The target is a DUF501 domain-containing protein from Actinomycetota, possibly just one domain of it.

Target sequence: MPADEASVLRQLGREPRGTWRVATRCSFGYPTVIATPSLLASGEPFPTLFWLTCPHLVEAVGRLESAGEVEAWATRLATDPELAGRMRAADAVYRSARADESGGEDACASVGIAGQRDPLATKCLHAHVAAALAGAGDPVGEAVLAEIERECFSERCASGPSDTTTVA

Starting minibinder: GIASRLNRLLDRRDLFSGSEEDYDVAQFRAQEAAASDGEDQEEIFRELAEFLRSIRDEYPGDRLTDEALEILES

Predicted complex (target, then binder):
């Protein structure tokens, strides 16, 4: 099994249901974000272009979500026009990149980051962090990355099979 | 209505025990239903219900799936 396929299988606890490529890597060389087209192998529409796979980042972002940061960011976007403008621009970049990843036929063109029609409705910080890592200019994701420890320091993905299951 | 109830429910990612892809598909279809009406909306509801039934078969007892199907079938 190729190294990236093995790493992503361990990170997710299963194989993705469609084609994918590594979009970004950590300093240890393991995938942190994969890119996926707008259709699963089954033909189901799948709006996620950039999927956060690094277990350290997934857990760190999950703690922020459990602490109410999703609602906090939605409020900031609603009350800061400059931030809102940057978020809309990032959303447009994301939608364009998903069309490119999908061969020009975006099955999910009506939605953007986090699968949302309204780019200011922050519902999933994991999606915003993945978009920021992938270079979409997502200001929510960039700010979250600035708040957390980005490095796992244990080279966690090298430790072989993990007992922990990837959050679905 | 149905579409708004589904979308509020599907904001509760914490209730879902299936795969990330399954959640993302369900959420997308619920949003498309909310943006549609008439026969197009009914088709999306039917497709979503069929998808959710396949999830329920694979992940029995998933709270989000059960509640979403209850809304769609009411």
């Amino acid at each position: 099994m190729p190294a990236d396929e093995a790493s992503v299988l361990r990170q997710l606890g299963r194989e993705p249901r469609g084609t994918w490529r590594v979009a970004t890597r950590c300093s240890f060389g393991y995938p942190t974000v994969i890119a996926t087209p707008s259709l699963l192998a089954s033909g189901e529409p799948f709006p996620t272009l950039f999927w956060l796979t690094c277990p350290h980042l997934v857990e760190a972002v999950g703690r922020l979500e459990s602490a109410g940061e999703v609602e906090a960011w939605a409020t900031r976007l609603a009350t800061d026009p400059e931030l809102a403008g940057r978020m809309r621009a990032a959303d447009a970049v994301y939608r364009s990149a998903r069309a490119d990843e999908s061969g020009g036929e975006d099955a999910c063109a009506s939605v953007g980051i986090a699968g949302q029609r309204d780019p200011l409705a922050t519902k999933c910080l994991h999606a915003h962090v993945a978009a920021a890592l992938a270079g979409a200019g997502d200001p929510v994701g960039e700010a979250v990355l600035a708040e957390i420890e980005r490095e796992c320091f244990s080279e966690r993905c090298a430790s072989g099979p993990s007992d922990t299951t990837t959050v679905a | 209505g149905i579409a708004s109830r589904l979308n509020r429910l599907l904001d509760r990612r914490d209730l879902f025990s299936g795969s990330e892809e399954d959640y993302d598909v369900a959420q997308f279809r619920a949003q498309e239903a909310a943006a549609s009406d008439g026969e197009d909306q009914e088709e999306i509801f039917r497709e979503l219900a069929e998808f959710l039934r396949s999830i329920r078969d694979e992940y029995p007892g998933d709270r989000l799936t059960d509640e979403a199907l209850e809304i769609l079938e009411s």

All structures and effects on binding described here come from computer predictions, not from experiments.

The first mutant is F51→Y, in the binder's third helix, where the phenylalanine rests against target E44. Computed binding is essentially unchanged, so the starting design remains the reference. Tyrosine lies against the same glutamate, and its hydroxyl appears to add little in this setting.

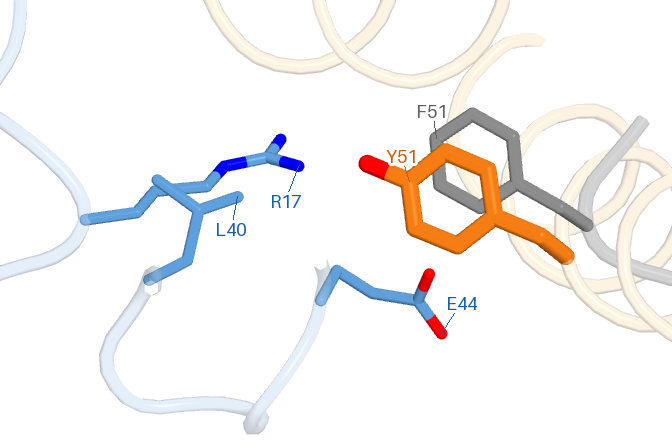
F51→Y beside target R17, L40 and E44, with the old side chain in gray, the new one in orange and target residues in blue. Only one of the repeated predictions is pictured each time, with dashes for its possible hydrogen bonds; only those that persist from model to model count as bonds in the text.

Next come E20→M, E21→Q and Q27→F, all in helix 2. Binder E20 touches target W51, while Q27 has no lasting partner. E21 forms a salt bridge with target R14, hydrogen-bonds to the R17 backbone and nestles among R17, L40, F46 and W51. The mutant ranks level with the reference and is set aside. M20 still meets W51, Q21 keeps everything but the salt bridge, and F27 reaches target Q116. Each substitution could be neutral, or gains and losses could cancel.

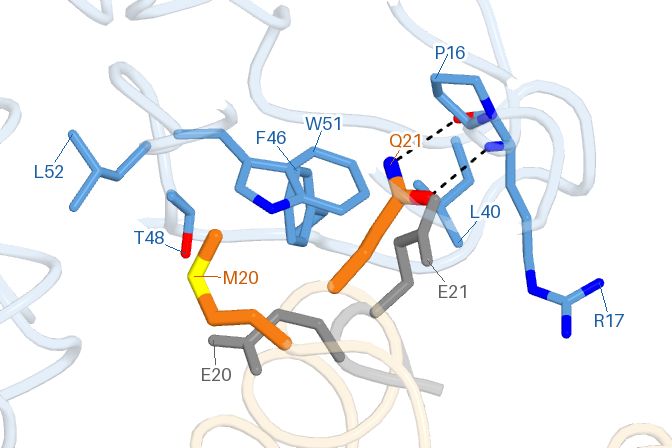
E21→Q and E20→M with target R17, L40, F46 and W51.

E20→A and E21→T alter the same two glutamates, this time with F28→L, which replaces a helix 2 ring lying across target P45, P47, C108 and V111. Computed binding drops sharply. The binder can no longer be placed reliably, so there are no new contacts to read. Shrinking all three side chains plausibly removes too much of the interface, but none can be blamed individually.

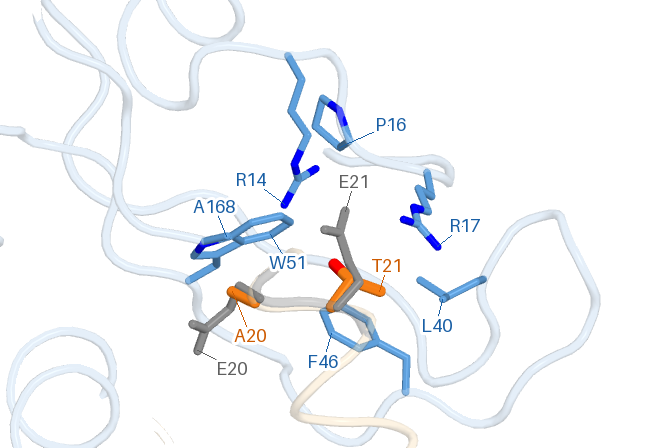
E21→T and E20→A laid onto the reference pose, near target R14, R17, F46 and W51.

Another mutant combines E32→S and A35→S in helix 2 with E58→M in helix 3. Binder E32 hydrogen-bonds to target S110 and pairs with R117, A35 sits against R117, and E58 grazes target R17. The calculation disfavors the set. S35 gains a hydrogen bond to R117, but S32 has no regular partner, and M58 only brushes target R14 and R17. Removing two acids near arginines may be the cost, although the substitutions are not tested separately.

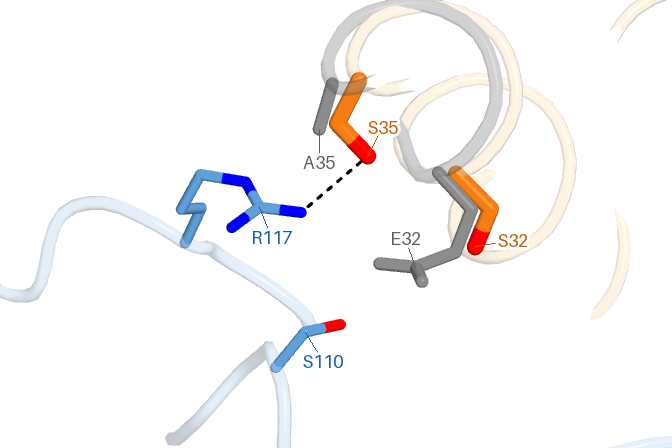
A35→S and E32→S with target S110 and R117.

Q27→A trims the helix 2 glutamine that makes no consistent contact with the target. This ranks better and becomes the reference. Alanine has no steady contact either, but binder Y59 now hydrogen-bonds to target R17. Alanine's preference for helices might contribute, though the local contacts do not explain the gain.

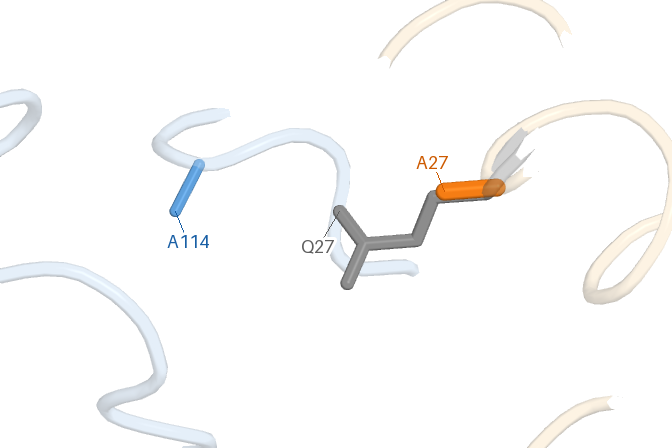
Q27→A near target A114.

With A27 in place, F51→Y is tried again, replacing the ring that leans on target E44. Computed binding goes up by a wide margin, and Y51 is carried forward. The tyrosine now touches target L40 as well as E44. Elsewhere, binder R13 meets target C124, and binder E21 adds contact with P16 and a salt bridge to R17, while E20 leaves W51 and the Y59 hydrogen bond disappears. Since the same substitution is neutral in the starting design, its benefit seems to depend on context, perhaps on how the whole binder settles.

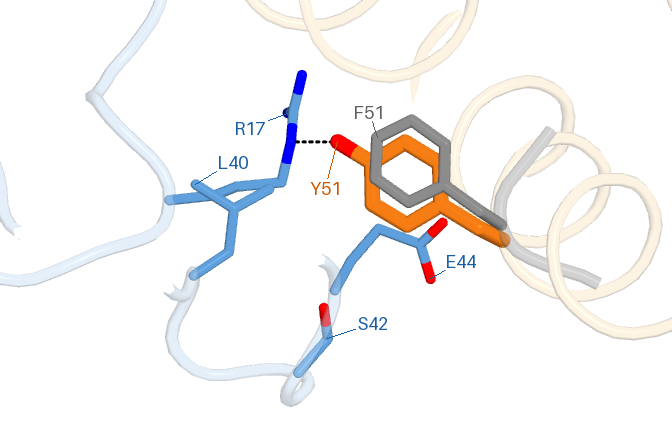
F51→Y with the previous binder laid onto the new pose, beside target R17, L40, S42 and E44.

Y59→R changes a binder loop residue whose ring lies against target R14. The mutant ranks far worse. R59 finds no stable partner, and binder D62 loses its salt bridge to R14, although E21 gains one. An aromatic ring can lie comfortably along an arginine, whereas another positive charge is probably repelled.

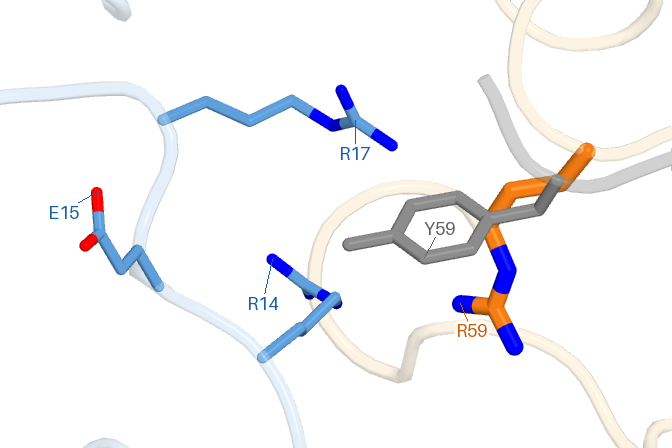
Y59→R with target R14, E15 and R17.

In helix 2, R29→K replaces an arginine that forms a salt bridge with target E44 and presses on P45. This is predicted to weaken binding. Lysine keeps the bridge but loses P45, and several contacts around target R14 and R17 rearrange. Charge alone seems insufficient here, with arginine's broad, flat end likely supplying useful packing.

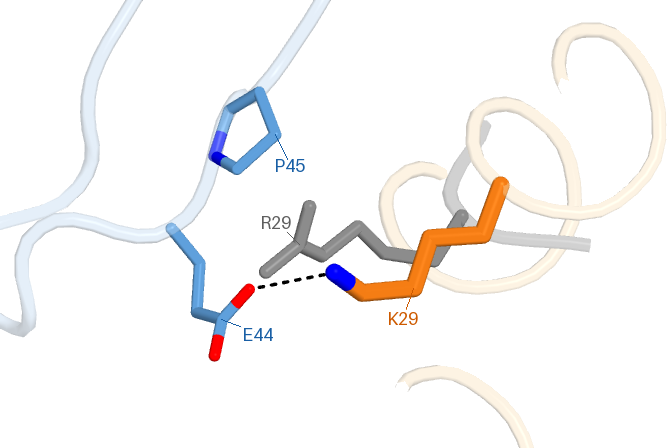
R29→K with target E44 and P45.

Y51→R puts a positive charge where the binder's tyrosine contacts target L40 and E44. The calculation strongly disfavors it. R51 does form a salt bridge with E44, but it gives up L40 and sits close to the positive target R17. The contacts that binder R13 and E21 gained alongside Y51 also vanish. Repulsion and lost packing probably outweigh the new ion pair.

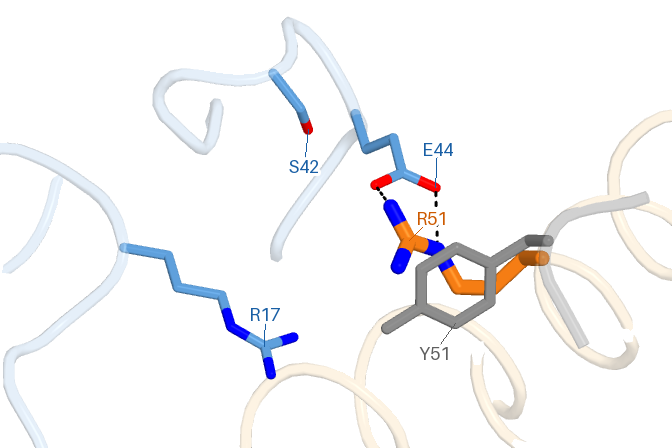
Y51→R with the reference binder laid onto the new pose, near target R17, S42 and E44.

The next mutant carries S17→R in a binder loop, plus D22→V and A27→Q in helix 2. S17 and A27 have no regular target contacts, while D22 forms salt bridges with target R14 and R17. Together the substitutions are expected to help, and all three enter the reference. The new contacts are faint: binder R17 skims target G62, V22 skims R14, and Q27 lies at the edge of A114, G115 and Q116. Binder S54 gains a hydrogen bond to target R17, and E21 loses P16. Nothing here clearly accounts for the gain, but the D22 bridges appear dispensable in this combination, as does the earlier alanine at 27.

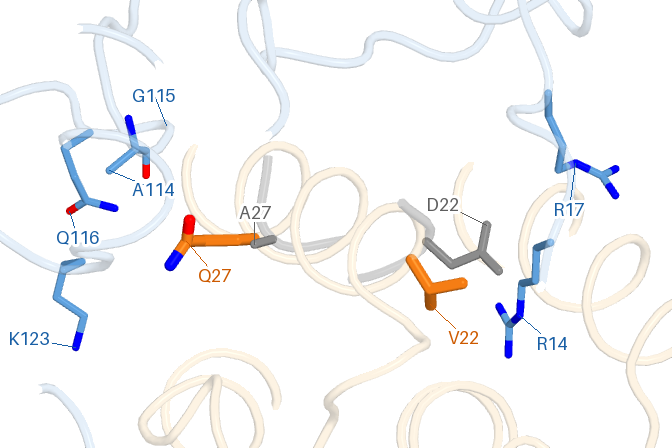
D22→V and A27→Q with target R14, R17, A114, G115 and Q116.

E47→I removes a helix 3 acid that makes only glancing contact with target E44. Computed binding goes down, even though two like charges are no longer neighbors. Isoleucine makes the same marginal contact, so the interface offers no clear explanation.

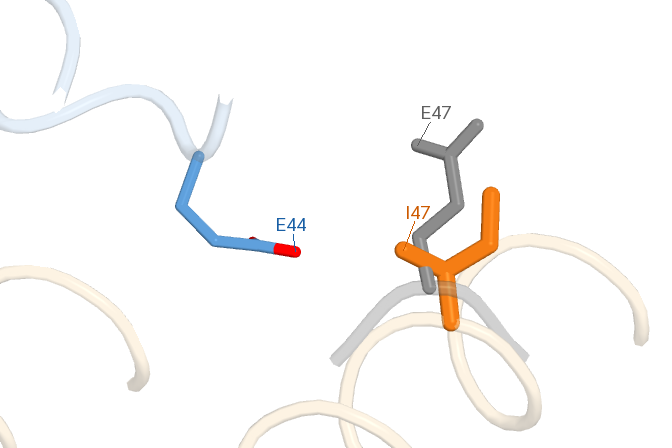
E47→I beside target E44.

E47→D shortens that same binder side chain at the fringe of target E44 while keeping its charge. The ranking hardly moves, and E47 stays. Aspartate also just brushes E44, and binder E21 loses its contact with target W51. Taken with the isoleucine result, this suggests that charge or polarity matters more than length at position 47.

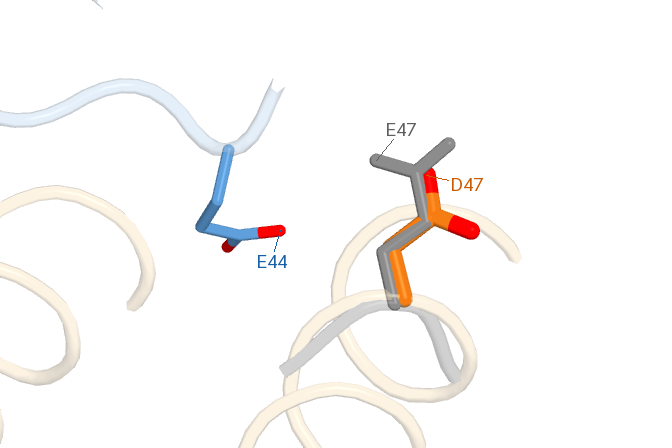
E47→D beside target E44.

R29→V places a short, branched side chain where the binder's arginine engages target E44 and P45. Predicted binding weakens greatly. Valine holds neither partner, the binder shifts on the target, and binder V25 comes away from E44. The series makes chemical sense: lysine loses the packing and ranks worse, while valine also loses the charge and ranks far worse. R29 probably helps fix helix 2 in position.

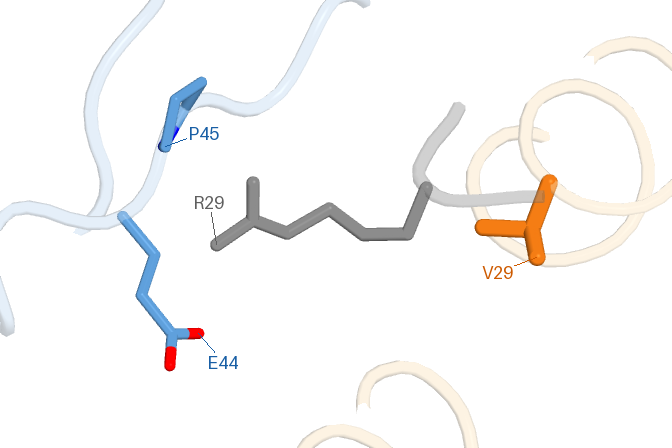
R29→V with target E44 and P45.

E21→D, Q27→R and A35→G arrive together in helix 2. In the reference, E21 hydrogen-bonds to the backbone of target R17 and fits among R17, L40, F46 and W51. Q27 lightly touches target A114 through Q116, and A35 grazes R117. This mutant ranks worse. D21 pairs with target R14 and keeps F46 and W51, but loses R17 and L40. R27 remains peripheral and G35 makes no lasting contact, though binder Q31 gains a backbone hydrogen bond with R117. Aspartate may be too short for the site and glycine may loosen the helix, but their effects cannot be separated.

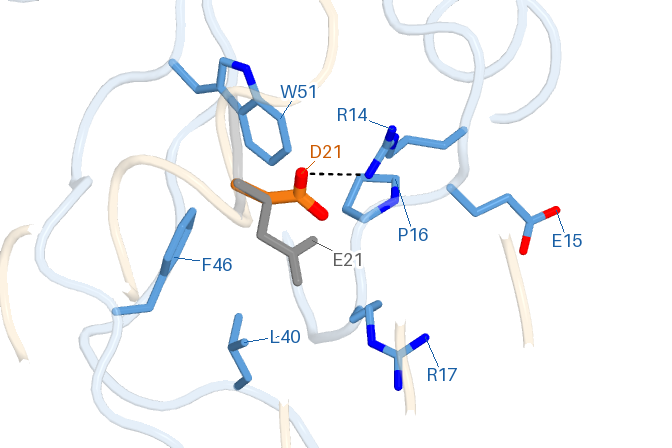
E21→D among target R14, R17, L40, F46 and W51.

E21→R, on its own, reverses the charge of the binder residue that bonds to the target R17 backbone. Computed binding falls steeply. Arginine still lies against target L40, F46 and W51, but it loses the hydrogen bond and brings positive charge close to R14 and R17. Binder S54, I55 and D62 also lose their interactions with those two arginines, so repulsion likely disturbs the whole patch.

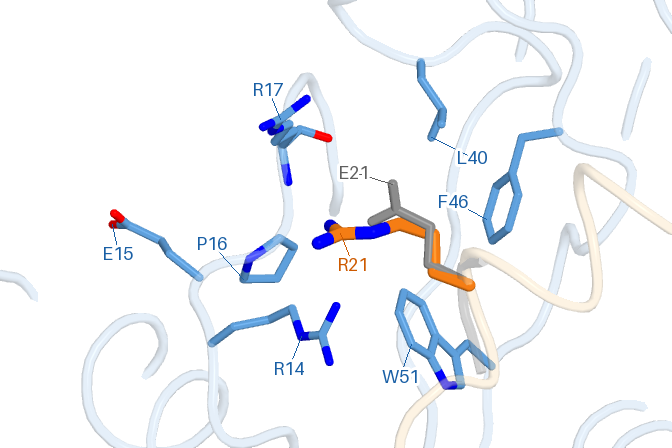
E21→R among target R14, R17, L40, F46 and W51.

E20→M replaces the helix 2 glutamate that rests on target W51, now without accompanying substitutions. It is expected to hurt. Methionine only just reaches W51, and a new salt bridge between binder R17 and target E65 does not make up the difference. Looser packing may be responsible, which would fit the earlier neutral triple mutant, where M20 keeps its contact with W51.

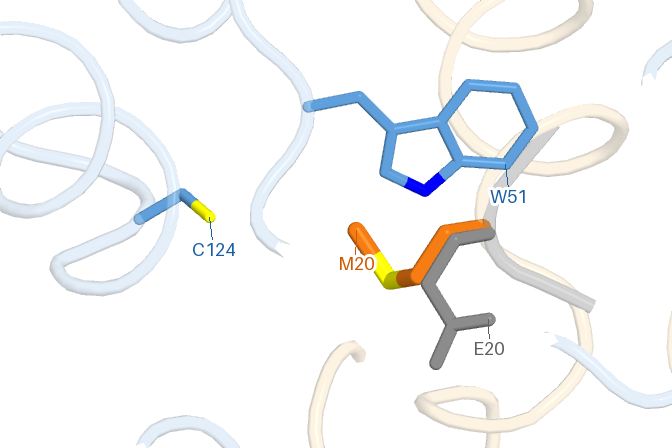
E20→M with target W51 and C124.

The best design overall is therefore the reference carrying S17→R, D22→V and F51→Y, with position 27 back to glutamine. It ranks far better than the start, and its interface is predicted with confidence.

Final sequence: GIASRLNRLLDRRDLFRGSEEVYDVAQFRAQEAAASDGEDQEEIFRELAEYLRSIRDEYPGDRLTDEALEILES

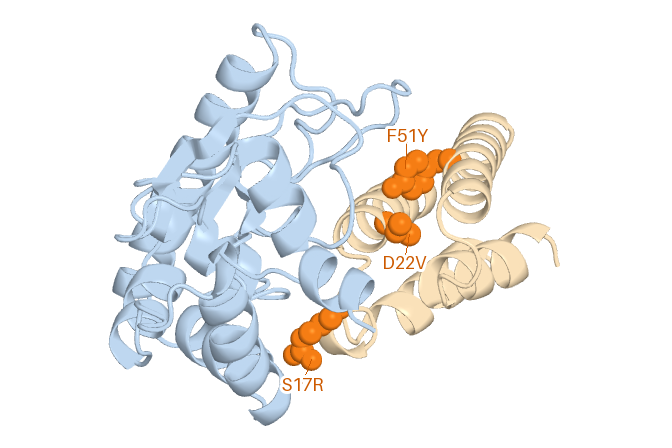
The final complex, with the target in pale blue, the binder in pale orange and side chains that differ from the start as orange spheres.

For this target, the predictions favor a binder that lays helix 2 across the target's loops. Position 29 does best with arginine, which both pairs with target E44 and covers P45. Position 21 suits a polar side chain long enough to reach the target R17 backbone, meaning glutamate or possibly glutamine, and glutamate is preferred to methionine at 20, against W51. Binder F28 covers the hydrophobic patch of P45, P47, C108 and V111, while D24 and Q31 hydrogen-bond to target T48 and the G115 backbone, although none of these three is tested alone.

In helix 3 and the following loop, the calculation favors tyrosine at 51, provided it reaches target L40, along with tyrosine at 59 against target R14 and an acid at 47. Binder S54, I55, E58 and D62 complete the contacts around target R14 and R17. The clearest thing to avoid is positive charge near that pair, since arginine at binder position 21, 51 or 59 is predicted to weaken binding severely. Shortening R29, or shrinking positions 20, 21 and 28 together, is also disfavored.